Biochemist: What is the target, and where does the binder sit?

Structural biologist: It is the killer suppression protein HigA, from the Terrabacteria group, possibly just one domain. The binder, a nanobody, covers a largely helical patch and its neighboring loops. All structures and binding effects here are predictions, and none of these binders has been made or tested.

Biochemist: I'll number both chains sequentially, without an antibody scheme.

The target: MIITFKTKKLKRIFDSKRNILKVYGEVRGKTLINRMVVLRAATCLKEVPVKKPDRRHKLSHNRKGQFAVDITGNYRLVFEPNNNPLPLRKDGGLDIKRITEIKILEVEDYHGD

The starting nanobody: QVKLQESGGGLVQPGESLTLSCAVSVRNSEVLLMGWYRQAPGKQREMVASILLDWTPRYLDSVKGRFTVSRDNTKNTVKLQMNSLKPEDTAIYYCNAVLDVDDRFPPYWGQGTQVTVSS

Co-folded model of the target and the binder:
């Protein structure tokens, strides 16, 4: 997919395998690299696995319309569809088969206590 | 210069097997992901199988148990063993790879190989 980034800082980190490892460490950084490799290889959002270890899922509440894939521990990579206009099904939901562009928003440490 | 070369496509009968092979021509670069996509006429391209550097294979649900992806890192080759082929598996199959190129990791695509399963 075409991948963009919310901030210039995120772009600088995620455009470089070495910078990912420097910022997130070896274990978490290697997992992030694998998630990015899958996202880059995918032709649309539907191709990103919903099963472990990636576990692509929708977010809710204040993050509605966003998606995540699992990293290690309580970390996740958060992103949103970036197609313009957004592709919709007849029922008005997102047509993830036609989402070909995403924007990376953050790496989140989620402790949903 | 990165080149992906596919082979092993052809015409077969239902229930038969094929092995697809793709060689990734690289100099001193790590291949982070290798895999297979397919596109049938009038349909959207879909991921069939992929294998990451950590050796974790991934499969399209409709081919799981019938297809097996494997990679040989000494030759930078990915193979797709396709067993119990069905007419629905008829498509152009594309090799895909993501490489570490000077600390960047762009995707690359092969030209495709035709697989036809006669009805």
């Amino acid at each position: 997919m075409i991948i963009t980034f919310k901030t210039k800082k995120l772009k600088r980190i995620f455009d470089s395998k070495r910078n990912i490892l420097k910022v997130y460490g070896e274990v978490r950084g290697k997992t992030l690299i694998n998630r990015m490799v899958v996202l880059r290889a995918a032709t649309c959002l539907k191709e990103v696995p919903v099963k472990k270890p990636d576990r692509r899922h929708k977010l809710s509440h204040n993050r509605k319309g966003q998606f995540a894939v699992d990293i290690t521990g309580n970390y996740r990579l958060v992103f949103e569809p970036n197609n313009n206009p957004l592709p919709l099904r007849k029922d008005g939901g997102l047509d993830i088969k036609r989402i070909t562009e995403i924007k990376i928003l953050e790496v989140e440490d989620y402790h949903g206590d | 210069q990165v080149k992906l070369q596919e082979s092993g496509g052809g015409l077969v009968q239902p229930g038969e097997s094929l092995t697809l092979s793709c060689a990734v021509s690289v100099r001193n670069s790590e291949v982070l992901l290798m895999g297979w996509y397919r596109q049938a006429p009038g349909k959207q391209r879909e991921m069939v199988a992929s294998i990451l550097l950590d050796w974790t294979p991934r499969y399209l649900d409709s081919v799981k148990g019938r297809f097996t992806v494997s990679r040989d890192n000494t030759k930078n080759t990915v193979k797709l063993q396709m067993n119990s082929l069905k007419p629905e598996d008829t498509a152009i199959y594309y090799c895909n790879a993501v490489l570490d190129v000077d600390d960047r990791f762009p995707p690359y695509w092969g030209q495709g190989t035709q697989v036809t399963v006669s009805s």

Each variant is compared with the parent, the best design up to that point. What do R58Y in CDR2 and R104K in CDR3 do together?

Structural biologist: This variant is predicted to bind much better and becomes the parent. Arg58 forms a salt bridge with the target's Asp54 but lies near its positively charged Arg35. Tyr58 removes that likely repulsion, hydrogen-bonds to the same aspartate and rests against the target's Val38 and Pro49. Lys104 gains a hydrogen bond to the target's Asp15 backbone. The nanobody also repositions, so this pair alone can't tell us which substitution matters.

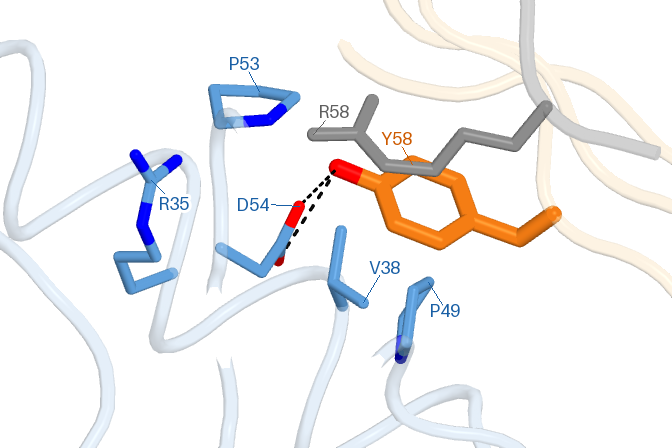
R58Y near the target's Arg35, Val38, Pro49, Pro53 and Asp54, with the old side chain gray, the new one orange and target residues blue. Throughout, dashed lines are the polar contacts of just the one model drawn; the text goes by what most predictions agree on, which may be fewer bonds.

Biochemist: What about P107L, in CDR3?

Structural biologist: It is predicted to improve binding and is carried forward. The proline makes no consistent contact, whereas leucine reaches the target's Arg40 and Ala41. Extra nonpolar contact may explain the gain, though the binder moves again, and its Glu30 recovers a salt bridge with the target's Lys17 that the previous step removed.

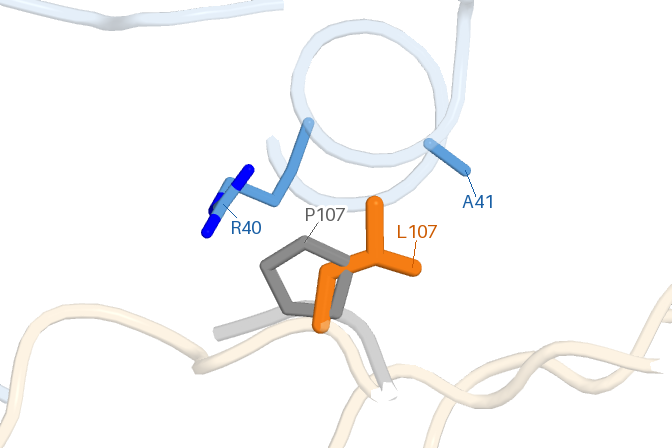
P107L beside the target's Arg40 and Ala41, with the old binder superimposed on the new pose.

Biochemist: And a larger ring in that loop, F105W?

Structural biologist: That variant is predicted to bind worse. Phe105 nestles among the target's Ser16, Lys17, Ile20 and Val37. Tryptophan gives up Ser16 and adds Ile33 and Met36, so it touches more to no benefit. Perhaps the bulkier ring fits less comfortably. Phenylalanine stays.

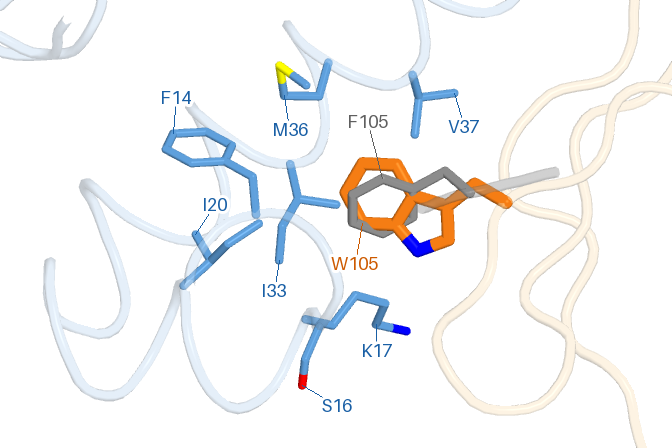
F105W among the target's Phe14, Ser16, Lys17, Ile20, Ile33, Met36 and Val37.

Biochemist: What does Y58K do?

Structural biologist: Lysine is predicted to impair binding, so the parent keeps tyrosine. Lys58 makes a salt bridge with the target's Asp54 and still touches Pro49, but loses Val38. It also brings positive charge back near the target's Arg35. A neutral ring seems to suit this mixed surface better than a charged chain.

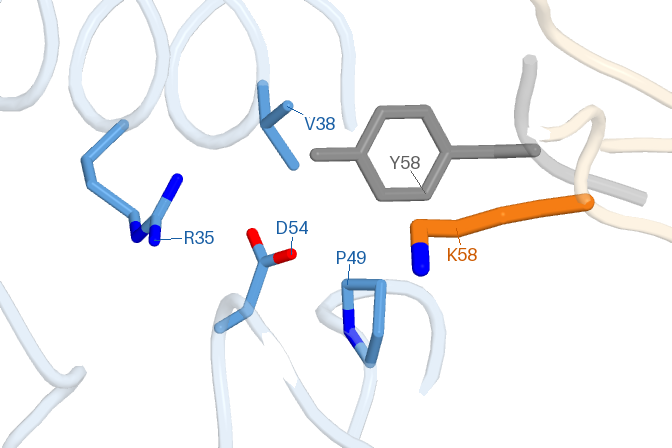
Y58K with the target's Arg35, Val38, Pro49 and Asp54.

Biochemist: How about Y58N with F105K?

Structural biologist: The pair is predicted to bind far worse and is dropped. No reliable binding arrangement emerges, so I can't describe new contacts. Both aromatic rings are gone, and lysine would bring a charge toward the target's Ile20 and Val37. Either substitution could be responsible.

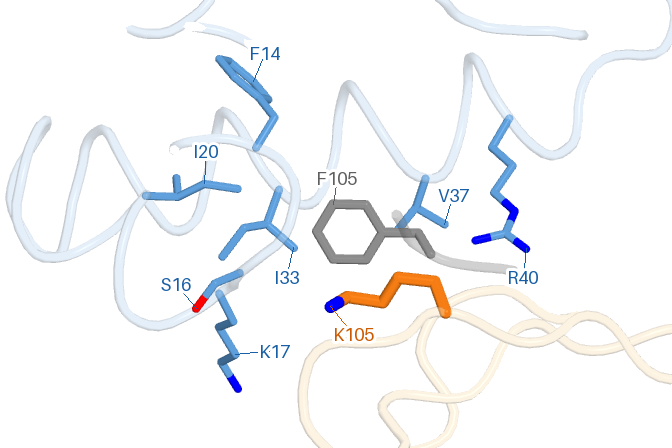
F105K with the target's Phe14, Ser16, Lys17, Ile20, Ile33, Val37 and Arg40.

Biochemist: What happens with D103N, in CDR3?

Structural biologist: Predicted binding is essentially unchanged, and the parent stands. Aspartate and asparagine both merely graze the target's Asp15, so in this parent the charge appears to have little to do.

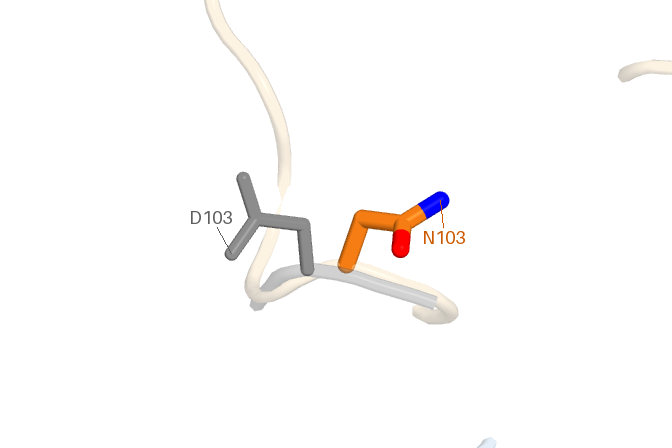
D103N, with no target residue near enough to be drawn.

Biochemist: And L107Q?

Structural biologist: Binding is predicted to be worse, so leucine remains. Glutamine only brushes the target's Arg40 and Ala41, where leucine sits snugly, and the binder's Phe105 loses its backbone hydrogen bond to Arg40. A polar amide is probably a poorer partner for alanine and the hydrocarbon stem of arginine.

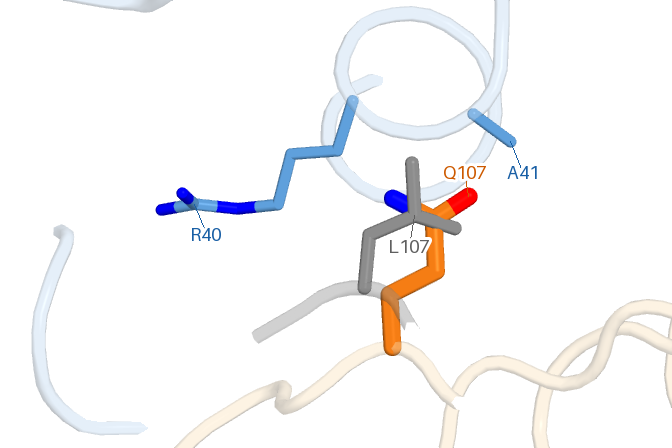
L107Q next to the target's Arg40 and Ala41.

Biochemist: The nanobody has its own Asp54, in CDR2. What does D54Y do?

Structural biologist: The variant is predicted to bind about as well as the parent, and isn't adopted. The aspartate's hydrogen bond to the target's Asn34 disappears, and the tyrosine finds no lasting partner. The binder's Tyr58 loses some contacts, while its Leu33 gains the target's Val38 and Ala41, so the changes may cancel.

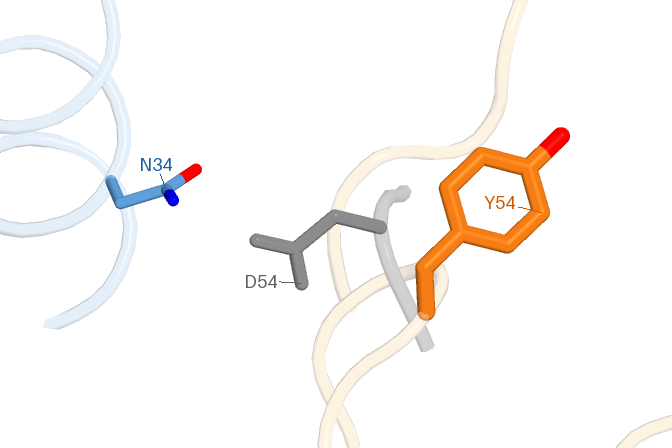
The binder's D54Y near the target's Asn34.

Biochemist: What about L33I in CDR1, together with Y58D?

Structural biologist: Together they are predicted to impair binding severely, and neither is kept. The complex is too uncertain for reading contacts. In the parent, Leu33 touches the target's Val37, and isoleucine would branch differently there. Asp58 would replace a ring with a negative charge facing the target's Asp54. Repulsion is plausible, but the effects can't be separated.

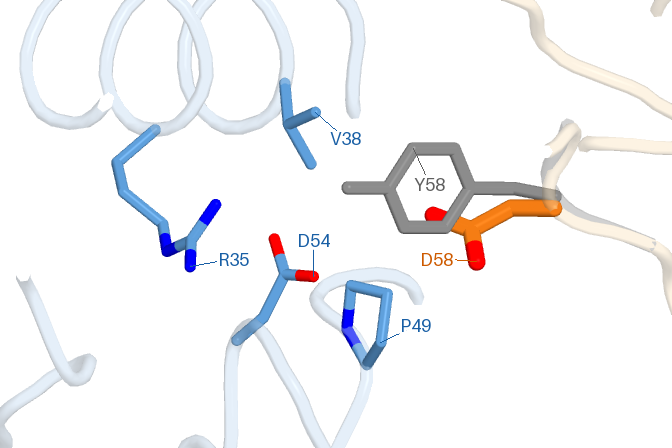
Y58D with the target's Arg35, Val38, Pro49 and Asp54, the variant superimposed on the earlier design's pose.

Biochemist: And F105Y combined with L107K?

Structural biologist: This one is predicted to bind much worse and is set aside. Again there is no trustworthy placement on the target. Tyrosine would add a hydroxyl near the target's Ile20 and Val37, and lysine a positive charge near its Arg40. Both could be unfavorable.

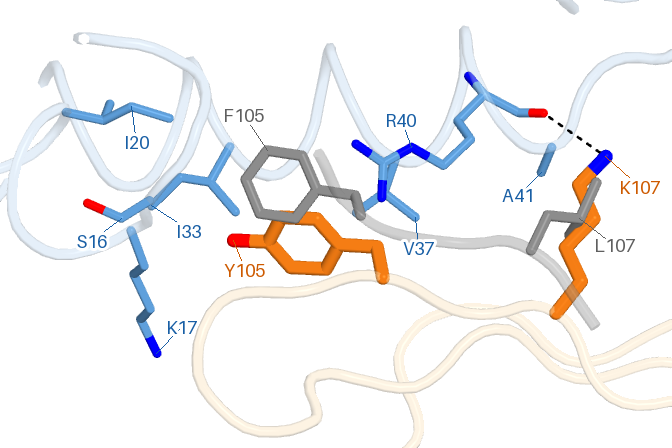
F105Y and L107K with the target's Ser16, Lys17, Ile20, Ile33, Val37, Arg40 and Ala41.

Biochemist: Between those positions lies Pro106. What does P106R do?

Structural biologist: It is predicted to improve binding, giving a new parent. Proline only skims the target's Arg40, and arginine has no stable contact at all, so the effect looks indirect. The binder's Asp103 now hydrogen-bonds to the target's Ser16 and the backbone of Lys17 and Arg18, and forms a salt bridge with Arg18. Removing proline's constraint may let CDR3 settle differently. That comes at the cost of Leu107's contact with the target's Ala41 and Phe105's backbone bond to its Arg40.

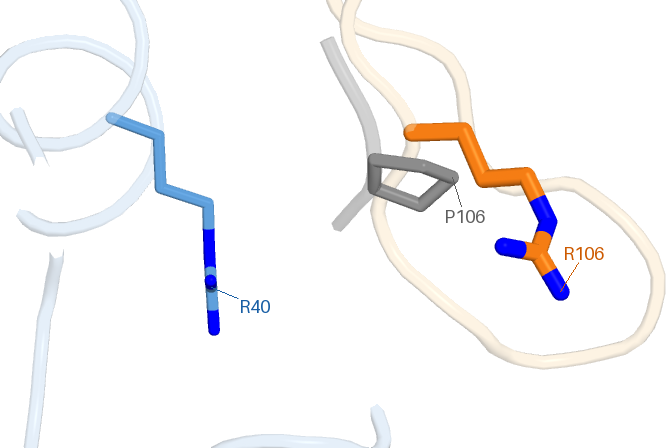
P106R near the target's Arg40.

Biochemist: In this parent, what does D103S do?

Structural biologist: The serine variant is predicted to bind worse, so aspartate stays. Short and uncharged, serine loses those hydrogen bonds and the salt bridge, making only glancing contact with the target's Asp15 and Ser16. D103N was harmless when this position was hardly engaged, which suggests its importance depends on how the loop lies.

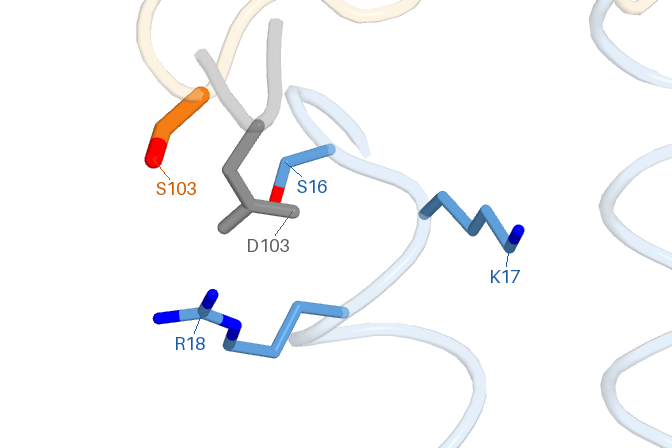
D103S with the target's Ser16, Lys17 and Arg18.

Biochemist: How does L33M with Y58S fare?

Structural biologist: It is predicted to impair binding and isn't carried forward. Met33 keeps leucine's contact with the target's Val37 and extends to Val38 and Ala41. Ser58, however, loses the target's Val38 and Asp54 and scarcely reaches Pro49. I suspect the missing ring, though methionine's own effect is unknown.

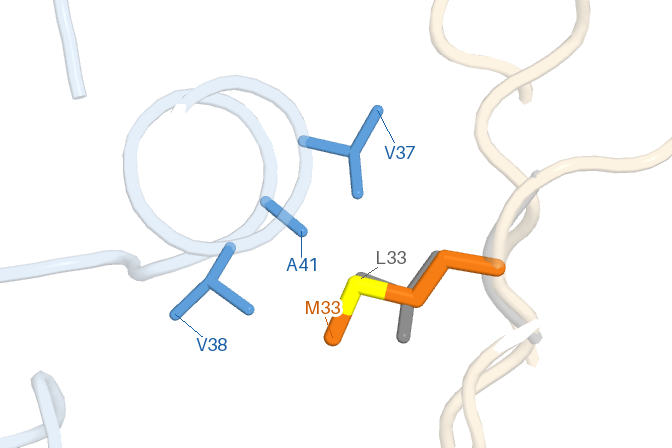
L33M against the target's Val37, Val38 and Ala41.

Biochemist: And V98Y, in CDR3?

Structural biologist: Tyrosine there is predicted to bind worse, so valine remains. Val98 fits against the target's Val37 and Ala41. The larger ring trades Val37 for Arg40, and the binder's Phe105 loses Val37 too. It may be crowding a spot suited to a compact side chain.

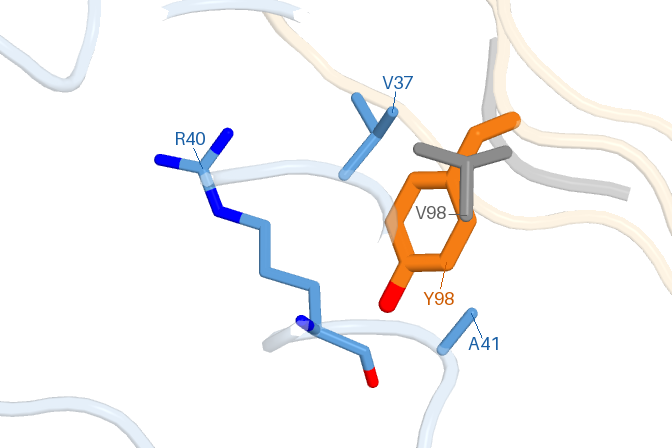
V98Y with the target's Val37, Arg40 and Ala41.

Biochemist: What about F105Y alone?

Structural biologist: It is predicted to impair binding greatly, and phenylalanine is retained. Tyrosine keeps the target's Lys17, Val37 and Arg40 and adds Met36, but loses Asp15, Ser16, Ile20 and Ile33. Burying a hydroxyl without a partner is costly, which may displace the ring. Like tryptophan, tyrosine is larger and carries a polar group, and this pocket seems to prefer a plain phenyl ring.

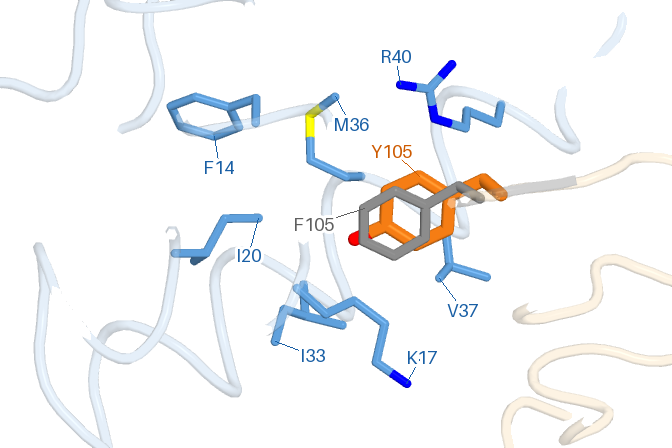
F105Y among the target's Phe14, Lys17, Ile20, Ile33, Met36, Val37 and Arg40.

Biochemist: And K104R, restoring the original residue?

Structural biologist: Predicted binding stays about the same, so the parent keeps lysine. Arginine lies more closely against the target's Asp15, without evident benefit. This suggests that R58Y supplied most of the gain when paired with R104K, although CDR3 has changed since.

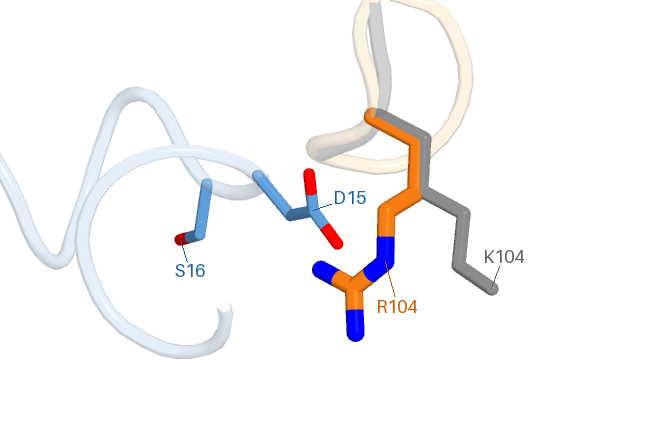
K104R beside the target's Asp15 and Ser16.

Biochemist: Which design comes out best overall?

Structural biologist: The one carrying R58Y, R104K, P106R and P107L. It is predicted to bind far better than the starting nanobody, with a confidently modelled interface.

Its sequence: QVKLQESGGGLVQPGESLTLSCAVSVRNSEVLLMGWYRQAPGKQREMVASILLDWTPYYLDSVKGRFTVSRDNTKNTVKLQMNSLKPEDTAIYYCNAVLDVDDKFRLYWGQGTQVTVSS

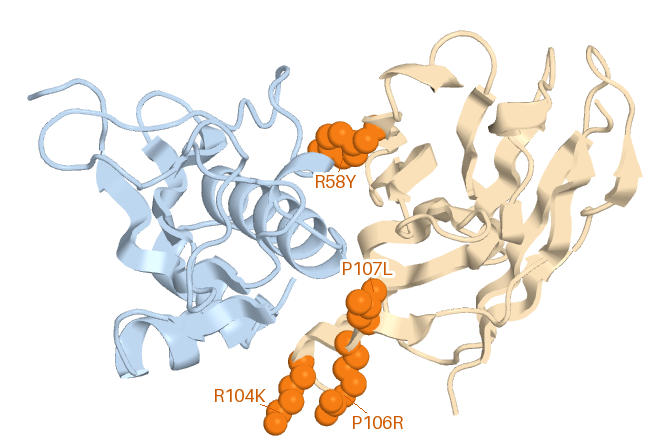
The whole final complex, with the target pale blue, the binder pale orange and side chains that differ from the start as orange spheres.

Biochemist: So what does this target want from a binder?

Structural biologist: The predictions favor two aromatic anchors. Phe105 fills the pocket by the target's Ile20, Ile33 and Val37, while Tyr58 covers its Val38 and Pro49 and hydrogen-bonds to its Asp54. Between them, the binder's Leu32, Leu33 and compact Val98 meet the target's Val37, with Val98 also reaching Ala41. The framework's Tyr37, Met47 and Trp109 add contacts around the target's Thr43 and Glu47.

At the edge, the predictions favor Asp103 engaging the target's Ser16 to Arg18, apparently helped by arginine in place of proline at binder position 106. Leucine is preferred at 107, though its direct contacts fade in the final design, and 104 accepts lysine or arginine. They argue against larger or more polar rings at 105, a bulky ring at 98, glutamine at 107, serine at an engaged 103, and lysine or, probably, small polar residues at 58.